The target was ribosome-binding factor A from Candidatus Niyogibacteria, possibly a single domain of the protein, with the sequence: MANAKRSERAQTLILKLAADFIERDINPKETVTTVTRVELSPGMKEARVFISVWPDSREPEVLGLLKEAKRDFYEYMKKNFKIKYMPVFDFKADGGERARQKIEEILKNSK

The starting binder was a nanobody of 123 residues, numbered here sequentially rather than by an antibody scheme: QVQLVETGGGLVQAGGSLRLSCAASGSLSNIRGMGWFRQAPGKEREFVATILLTLGRTYYADSVKGRFTISRDNGKNMVYLQMHSLKPEDTAIYYCAASERYKYDPADAYDYWGQGTQVTVSS

Here is the predicted structure of the unmutated complex.
């Protein structure tokens, strides 16, 4: 119970911080990137940050920018995510139906 | 504080080539990308090319892909724009710019700018 709540709160905060970083420092013009979910390994040693990019054709570009920014993202997380042992972060494409539905909802609401 | 100095502009006939150079100096530890923008009279400043300094990825505006190549000099903080197959439409003031961010195409992502160098391509 307590560990599950702690893990859920950490995932939520990582998701918010990653979304903020991507919007400020990563997104090229005319792209939309959504952080769809975060997976934490046991003991929070690794964190996988899943993204979905619109249009689909620009997803490799955004993942490439995130690869360039890997060290800066870690330093950003050190400043903003107060935790004793910082996980190793990895960004992954989220090809699931949930990710597609979330992007469509964002595009519908951005009129 | 970062200072950028462009060289290599000039007059060239259509189909010709030029190489622009940008020397960066000052406090460079936070610079993540260096690139080129251009501005023709009466138009907005537009993205041309950027090289990211951590892994060396390059990005180009569609209008210059295949004709222009951006590169950097390891250890000297020099960035080059090699321009081939120049067209009259390439006539503009070319600005070197540096950014602390990874987003590369909006001009407002660039924190530092050179004074510009004129490139004129005659028919």
């Amino acid at each position: 119970m307590a560990n599950a709540k702690r893990s859920e709160r950490a995932q939520t905060l990582i998701l918010k911080l990653a979304a903020d970083f991507i919007e400020r420092d990563i997104n090229p013009k005319e792209t939309v990137t959504t952080v769809t979910r975060v997976e934490l390994s046991p003991g929070m040693k690794e964190a996988r940050v899943f993204i979905s990019v619109w249009p689909d054709s620009r997803e490799p570009e955004v993942l490439g920018l995130l690869k360039e920014a890997k060290r800066d993202f870690y330093e950003y997380m050190k400043k903003n995510f107060k935790i004793k042992y910082m996980p190793v972060f990895d960004f992954k494409a989220d090809g699931g139906e949930r990710a597609r539905q979330k992007i469509e909802e964002i595009l519908k609401n951005s009129k | 504080q970062v200072q950028l100095v462009e060289t290599g502009g000039g007059l060239v006939q259509a189909g010709g080539s030029l190489r622009l150079s940008c020397a960066a100096s000052g406090s460079l530890s936070n610079i993540r990308g260096m690139g080129w923008f251009r501005q023709a009279p009466g138009k907005e400043r537009e993205f041309v090319a950027t090289i990211l300094l951590t892994l060396g990825r390059t990005y180009y505006a569609d209008s210059v892909k295949g004709r222009f190549t951006i590169s950097r000099d390891n250890g000297k903080n020099m960035v080059y724009l090699q321009m081939h197959s120049l067209k009259p439409e390439d006539t503009a003031i070319y600005y070197c710019a540096a950014s602390e961010r990874y987003k590369y195409d909006p001009a407002d992502a660039y924190d530092y700018w050179g004074q510009g160098t004129q490139v004129t391509v005659s028919s």

The site on the target comprised a stretch from Glu23 to Lys29, running out of a helix into a loop, together with the helical residues Arg58, Glu61, Leu65, Glu68, Ala69 and Asp72. It was largely acidic, with nonpolar surface at Ile26, Pro28, Leu65 and Ala69. In the starting design, the binder's CDR1 reached Asp72, CDR2 lay along the helix around Glu68, and CDR3 spanned both parts of the site. All structures and binding effects described here, however plausible, were computed and not measured. Each round was compared with the baseline, the best design up to that point.

In the first round, Tyr102Arg scored far below the baseline. The binder's Tyr102, in CDR3, had rested against the target's Ile26, Glu68, Ala69 and Asp72, with a hydrogen bond to Asp72 and another, between main chains, to Asp25. The variant could not be placed reliably on the target. Although arginine complements the nearby acids, it was probably a poor substitute for a broad ring against Ile26 and Ala69.

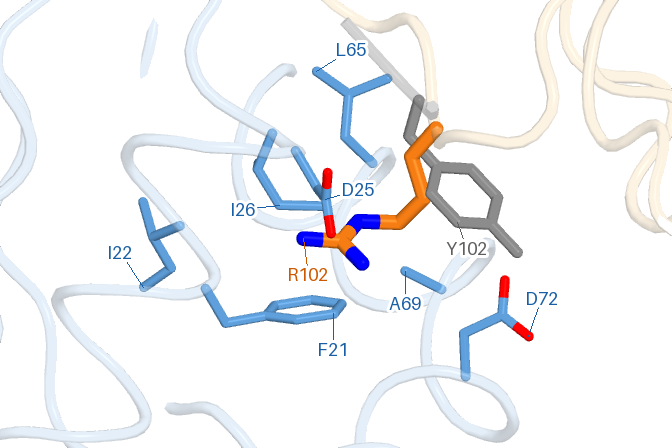
Tyr102Arg, overlaid on the baseline pose near the target's Ile26, Ala69 and Asp72, with the old side chain gray, the new one orange and target residues blue. Dashes in these pictures mark polar contacts in a single prediction; the description keeps to bonds found in a majority of the models.

With Leu52Asn + Lys103Ala, the modelled interface deteriorated sharply. Leu52, in CDR2, had touched the target's Glu68. Lys103, in CDR3, had lain along the target's Asp25, Ile26 and Asn27 and formed hydrogen bonds to the backbone of Glu23, Arg24 and Asp25. No dependable binding arrangement emerged. Alanine lacks the reach and charge of lysine, and asparagine makes a nonpolar contact polar, so either mutation could have been responsible.

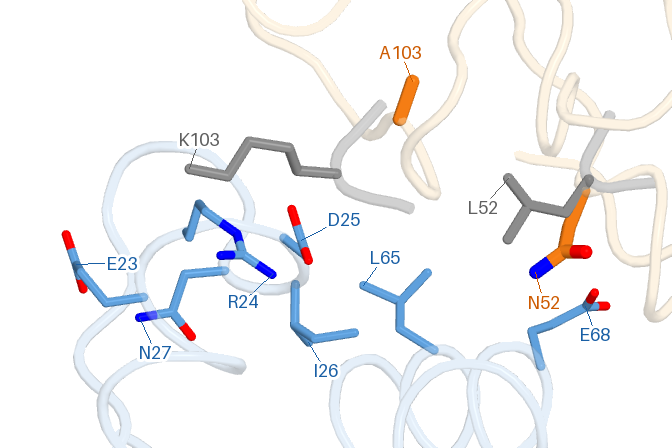
Leu52Asn + Lys103Ala, overlaid on the baseline pose, with the target's Glu23 to Asn27, Leu65 and Glu68.

Leu55Ser + Tyr104Lys was computed to be strongly unfavorable. In CDR2, Leu55 had contacted the target's Lys67 and Glu68. In CDR3, Tyr104 had covered the target's Pro28, Glu61 and Leu65 while hydrogen bonding to Arg58 and Glu61. The variant's position was uncertain. A lysine at 104 would bring positive charge close to Arg58 and to a nonpolar patch, a plausible liability, though this round could not separate the two mutations.

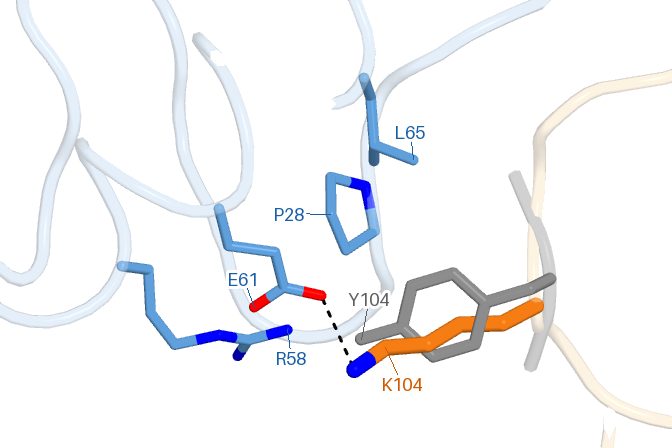
Tyr104Lys beside the target's Pro28, Arg58, Glu61 and Leu65.

Tyr102Gly also scored far below the baseline, and left no trustworthy model of the complex. Glycine removed both the ring against the target's Ile26 and Ala69 and the hydroxyl able to bond with Asp72, and it may have loosened the main chain that paired with Asp25. Together with the arginine result, this suggested that the position depended on the shape and chemistry of the ring.

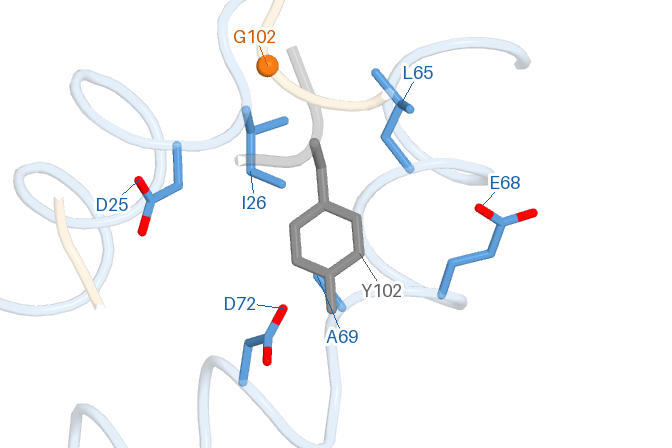
Tyr102Gly with the target's Asp25, Ile26, Ala69 and Asp72.

The next mutation, Asp105Leu, caused a large deterioration of the modelled interface. Asp105, in CDR3, had sat against the target's Pro28 and Lys29 and was hydrogen bonded to the backbone of Lys29. No firm placement was found for the leucine variant. With Lys29 and Arg58 nearby, this corner of the site was basic, and it presumably suited a small carboxylate better than a hydrocarbon side chain.

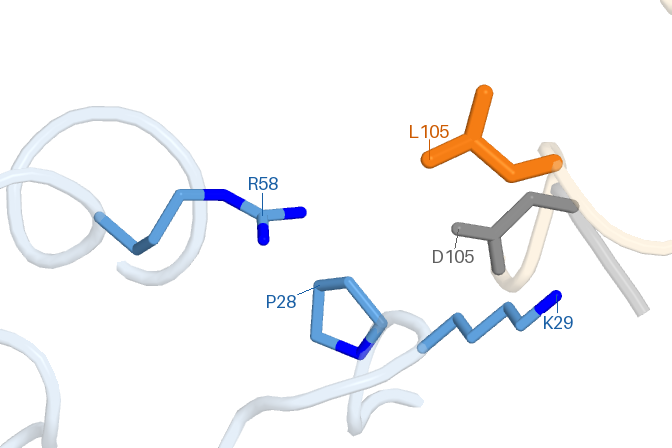
Asp105Leu near the target's Pro28, Lys29 and Arg58.

For Tyr102Asp + Tyr104His, the computed effect was highly unfavorable. Both CDR3 tyrosines were replaced, and the binder no longer settled into a well-defined position. Aspartate at 102 would face the target's Glu68 and Asp72 with a like charge, while histidine at 104 would offer Pro28 and Leu65 a more polar ring. The earlier results made position 102 a sufficient suspect, so little could be concluded about histidine.

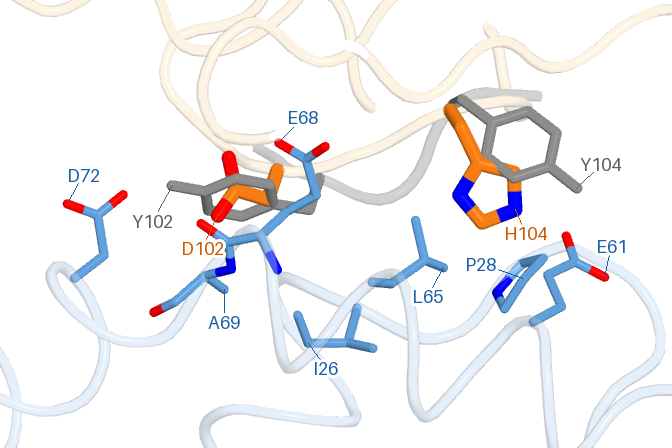
Tyr102Asp + Tyr104His, overlaid on the baseline pose, with the target's Ile26, Pro28, Leu65, Glu68 and Asp72.

Tyr104Thr, tested alone, scored far below the baseline. The contacts of the tyrosine with the target's Pro28, Arg58, Glu61 and Leu65 gave way to a complex too uncertain to interpret. Threonine retains a hydroxyl, but it is short and partly polar, and may have supplied too little nonpolar surface to cover Pro28 and Leu65.

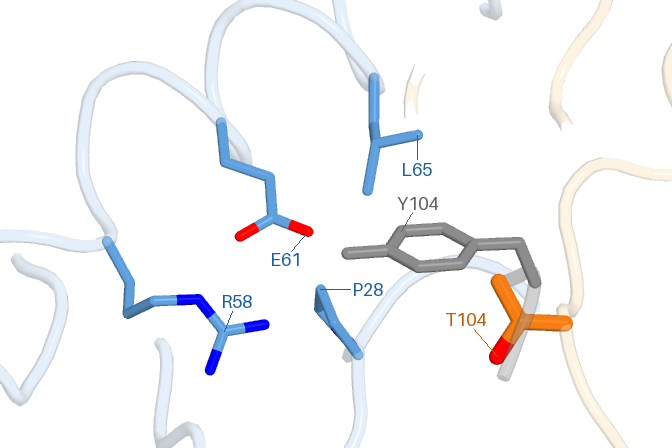
Tyr104Thr with the target's Pro28, Arg58, Glu61 and Leu65.

The modelled interface deteriorated greatly with Lys103Val, and again the binder could not be located with any assurance. Lysine had extended along the target's Asp25 to Asn27 and reached the backbone of Glu23 and Arg24, where the carbonyls at the end of a helix tend to welcome positive charge. Valine is short, branched and neutral, which suggested that length, charge or hydrogen bond donation mattered here.

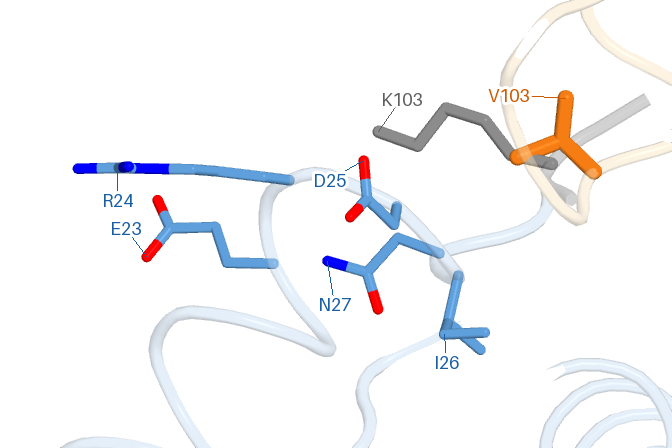
Lys103Val beside the target's Glu23, Arg24, Asp25, Ile26 and Asn27.

Tyr104Ile scored above the baseline. Isoleucine preserved the contacts with the target's Pro28, Glu61 and Leu65 but gave up the hydrogen bonds to Arg58 and Glu61. The binder's Asp105 gained a salt bridge with Arg58 and lost its contact with Pro28, while Lys103 lost its main-chain bond to Asp25. The tyrosine's hydrogen bonds were thus dispensable, and removing the ring may have freed Arg58 to pair with Asp105. Since the similarly branched threonine had fared so poorly, nonpolar bulk appeared to be the requirement. This variant became the baseline.

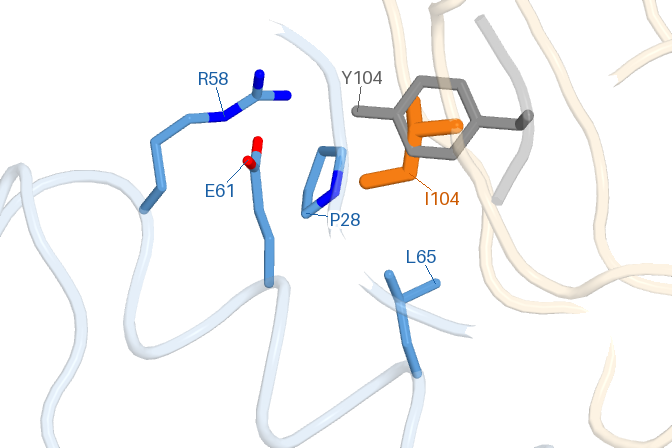
Tyr104Ile among the target's Pro28, Arg58, Glu61 and Leu65.

With Leu55Ser + Lys103Arg, the modelled interface improved. Ser55 hydrogen bonded to the target's Glu68, replacing the leucine's main-chain bond to that residue and its contacts with Lys67 and Glu68. The binder's Thr54 and Gly56 also lost backbone-mediated bonds to Glu68. Arg103 kept the contacts along Asp25 to Asn27, added one with Arg24, and bonded to the backbone of Asn27 instead of Glu23. Arginine conserved the length and charge that alanine and valine lacked, but the gain could not be assigned to either mutation. Both were carried forward, and the tolerance of serine here pointed to Tyr104Lys as the likelier problem in the third round.

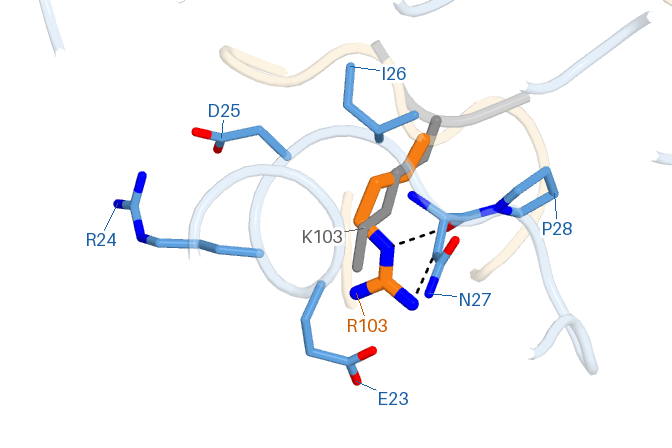
Lys103Arg along the target's Glu23 to Pro28.

Arg32Lys + Tyr59Asp scored far below this new baseline. Arg32, in CDR1, had formed a salt bridge with the target's Asp72, and Tyr59, in CDR2, had leaned on Glu61. No credible pose was obtained. Lysine kept the charge but not the reach or geometry of arginine, while aspartate placed one acid beside another; their separate effects remained unknown.

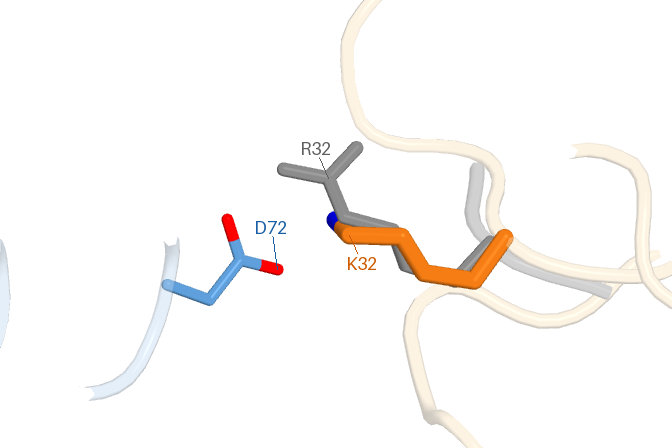
Arg32Lys opposite the target's Asp72.

Arg101Gln + Asp105Glu was likewise computed to be very unfavorable. Arg101, in CDR3, had contacted the target's Arg24 and Asp25, and Asp105 had linked the backbone of Lys29 with Arg58. The variant's binding mode was unresolved. Glutamine removed a positive charge near Asp25, and the extra methylene of glutamate may have misplaced the carboxylate, but neither explanation was tested alone.

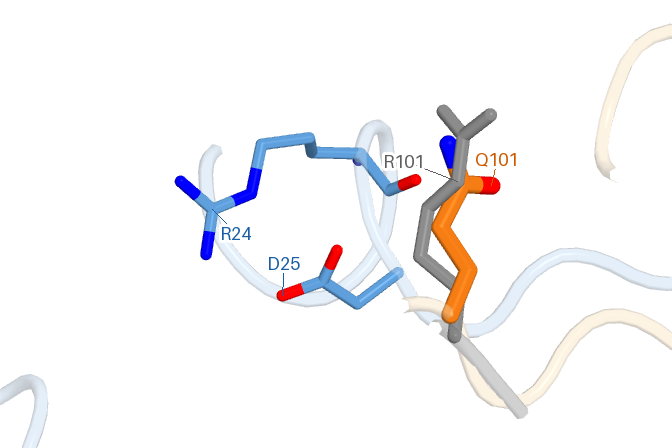
Arg101Gln next to the target's Arg24 and Asp25.

On its own, Tyr59Gln made the modelled interface deteriorate severely, leaving the binder without a reliable position. The tyrosine had touched the target's Glu61 in this baseline, and Leu65 as well in the starting design. A flexible amide probably could not reproduce the flat surface of the ring, although so modest a contact did not fully explain the size of the loss.

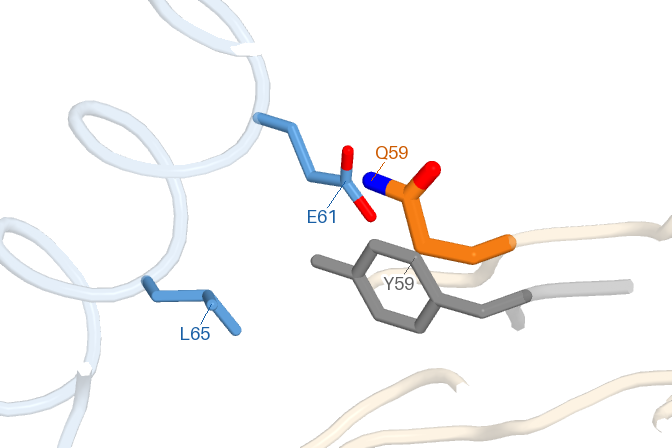
Tyr59Gln near the target's Glu61 and Leu65.

Gly33Ile, in CDR1, was computed to be favorable. Neither glycine nor isoleucine made persistent contact with the target. Elsewhere, the binder's Leu52 gained a contact with Leu65, Arg103 formed a main-chain bond with Asp25, and Thr54 lost its hydrogen bond to Glu68. The effect was presumably indirect, with the larger side chain perhaps supporting the neighbouring loops. Ile33 joined the baseline.

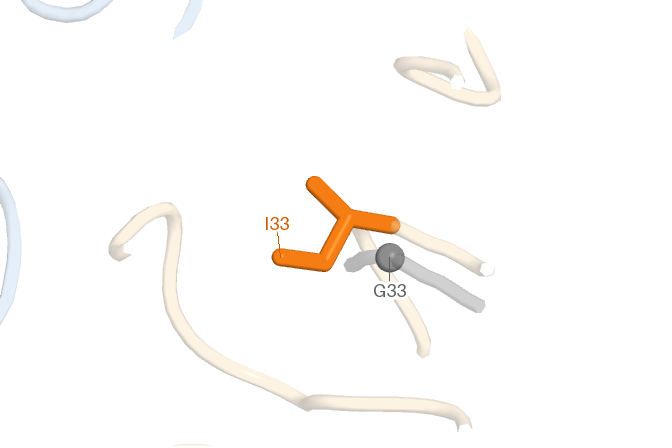
Gly33Ile, with no target residue close enough to be drawn.

Tyr59Asn scored below the baseline. Tyrosine now lay against both Glu61 and Leu65 of the target, whereas asparagine only grazed Glu61, and a new contact between the binder's Ile104 and Glu61 did not compensate. The loss was milder than with glutamine, though the baselines differed. Every replacement at 59 was consistent with a preference for the aromatic ring.

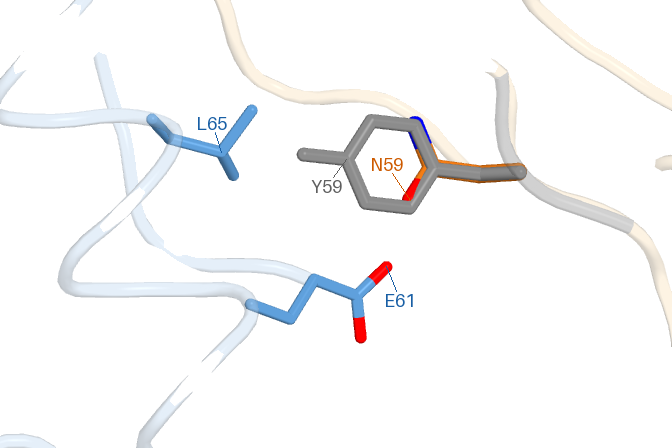
Tyr59Asn with the target's Glu61 and Leu65.

Thr54Ser, in CDR2, scored about level with the baseline and was not retained. Both threonine and serine made only marginal contact with the target's Glu68, so the methyl group distinguishing them appeared to contribute little.

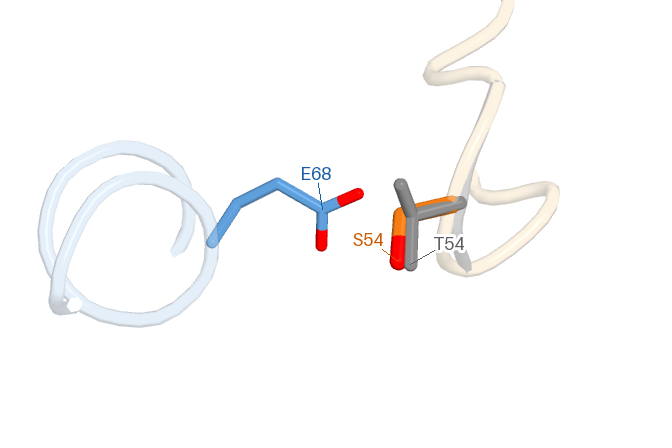
Thr54Ser beside the target's Glu68.

The best design overall carried Gly33Ile + Leu55Ser + Lys103Arg + Tyr104Ile and scored far above the starting nanobody, with a confidently predicted interface. Its sequence was: QVQLVETGGGLVQAGGSLRLSCAASGSLSNIRIMGWFRQAPGKEREFVATILLTSGRTYYADSVKGRFTISRDNGKNMVYLQMHSLKPEDTAIYYCAASERYRIDPADAYDYWGQGTQVTVSS

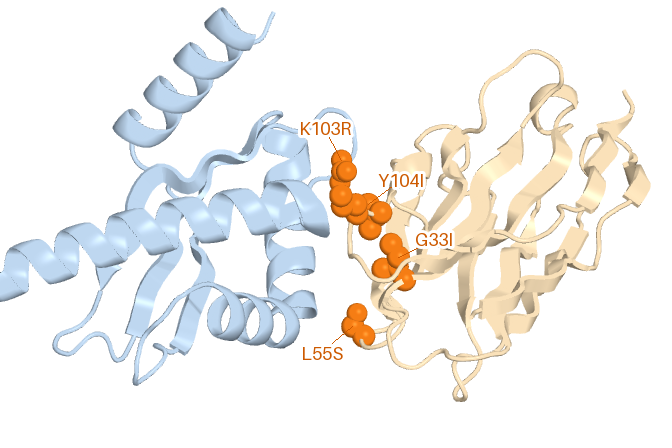
The final complex, with the target pale blue, the binder pale orange and the side chains that differ from the start as orange spheres.

Taken together, the predictions favored an interface carried by the binder's CDR3. They called for tyrosine at 102 against the target's Ile26, Ala69 and Asp72, a long basic residue at 103 along Arg24 to Asn27, a nonpolar isoleucine at 104 over Leu65, and aspartate at 105 between Lys29 and Arg58. Outside CDR3, they favored tyrosine at 59 against Glu61 and Leu65, and isoleucine at 33 as an apparently indirect support. Arg32 and Arg101, which in the best design formed salt bridges with Asp72 and Asp25, seemed worth keeping, as did Leu52, although each was changed only in combination. Positions 54 and 55, near Glu68, accepted serine. The computed results argued against replacing the rings at 59 and 102 with small or polar side chains, shortening and neutralizing 103, placing a small polar or charged residue at 104, or making 105 hydrophobic.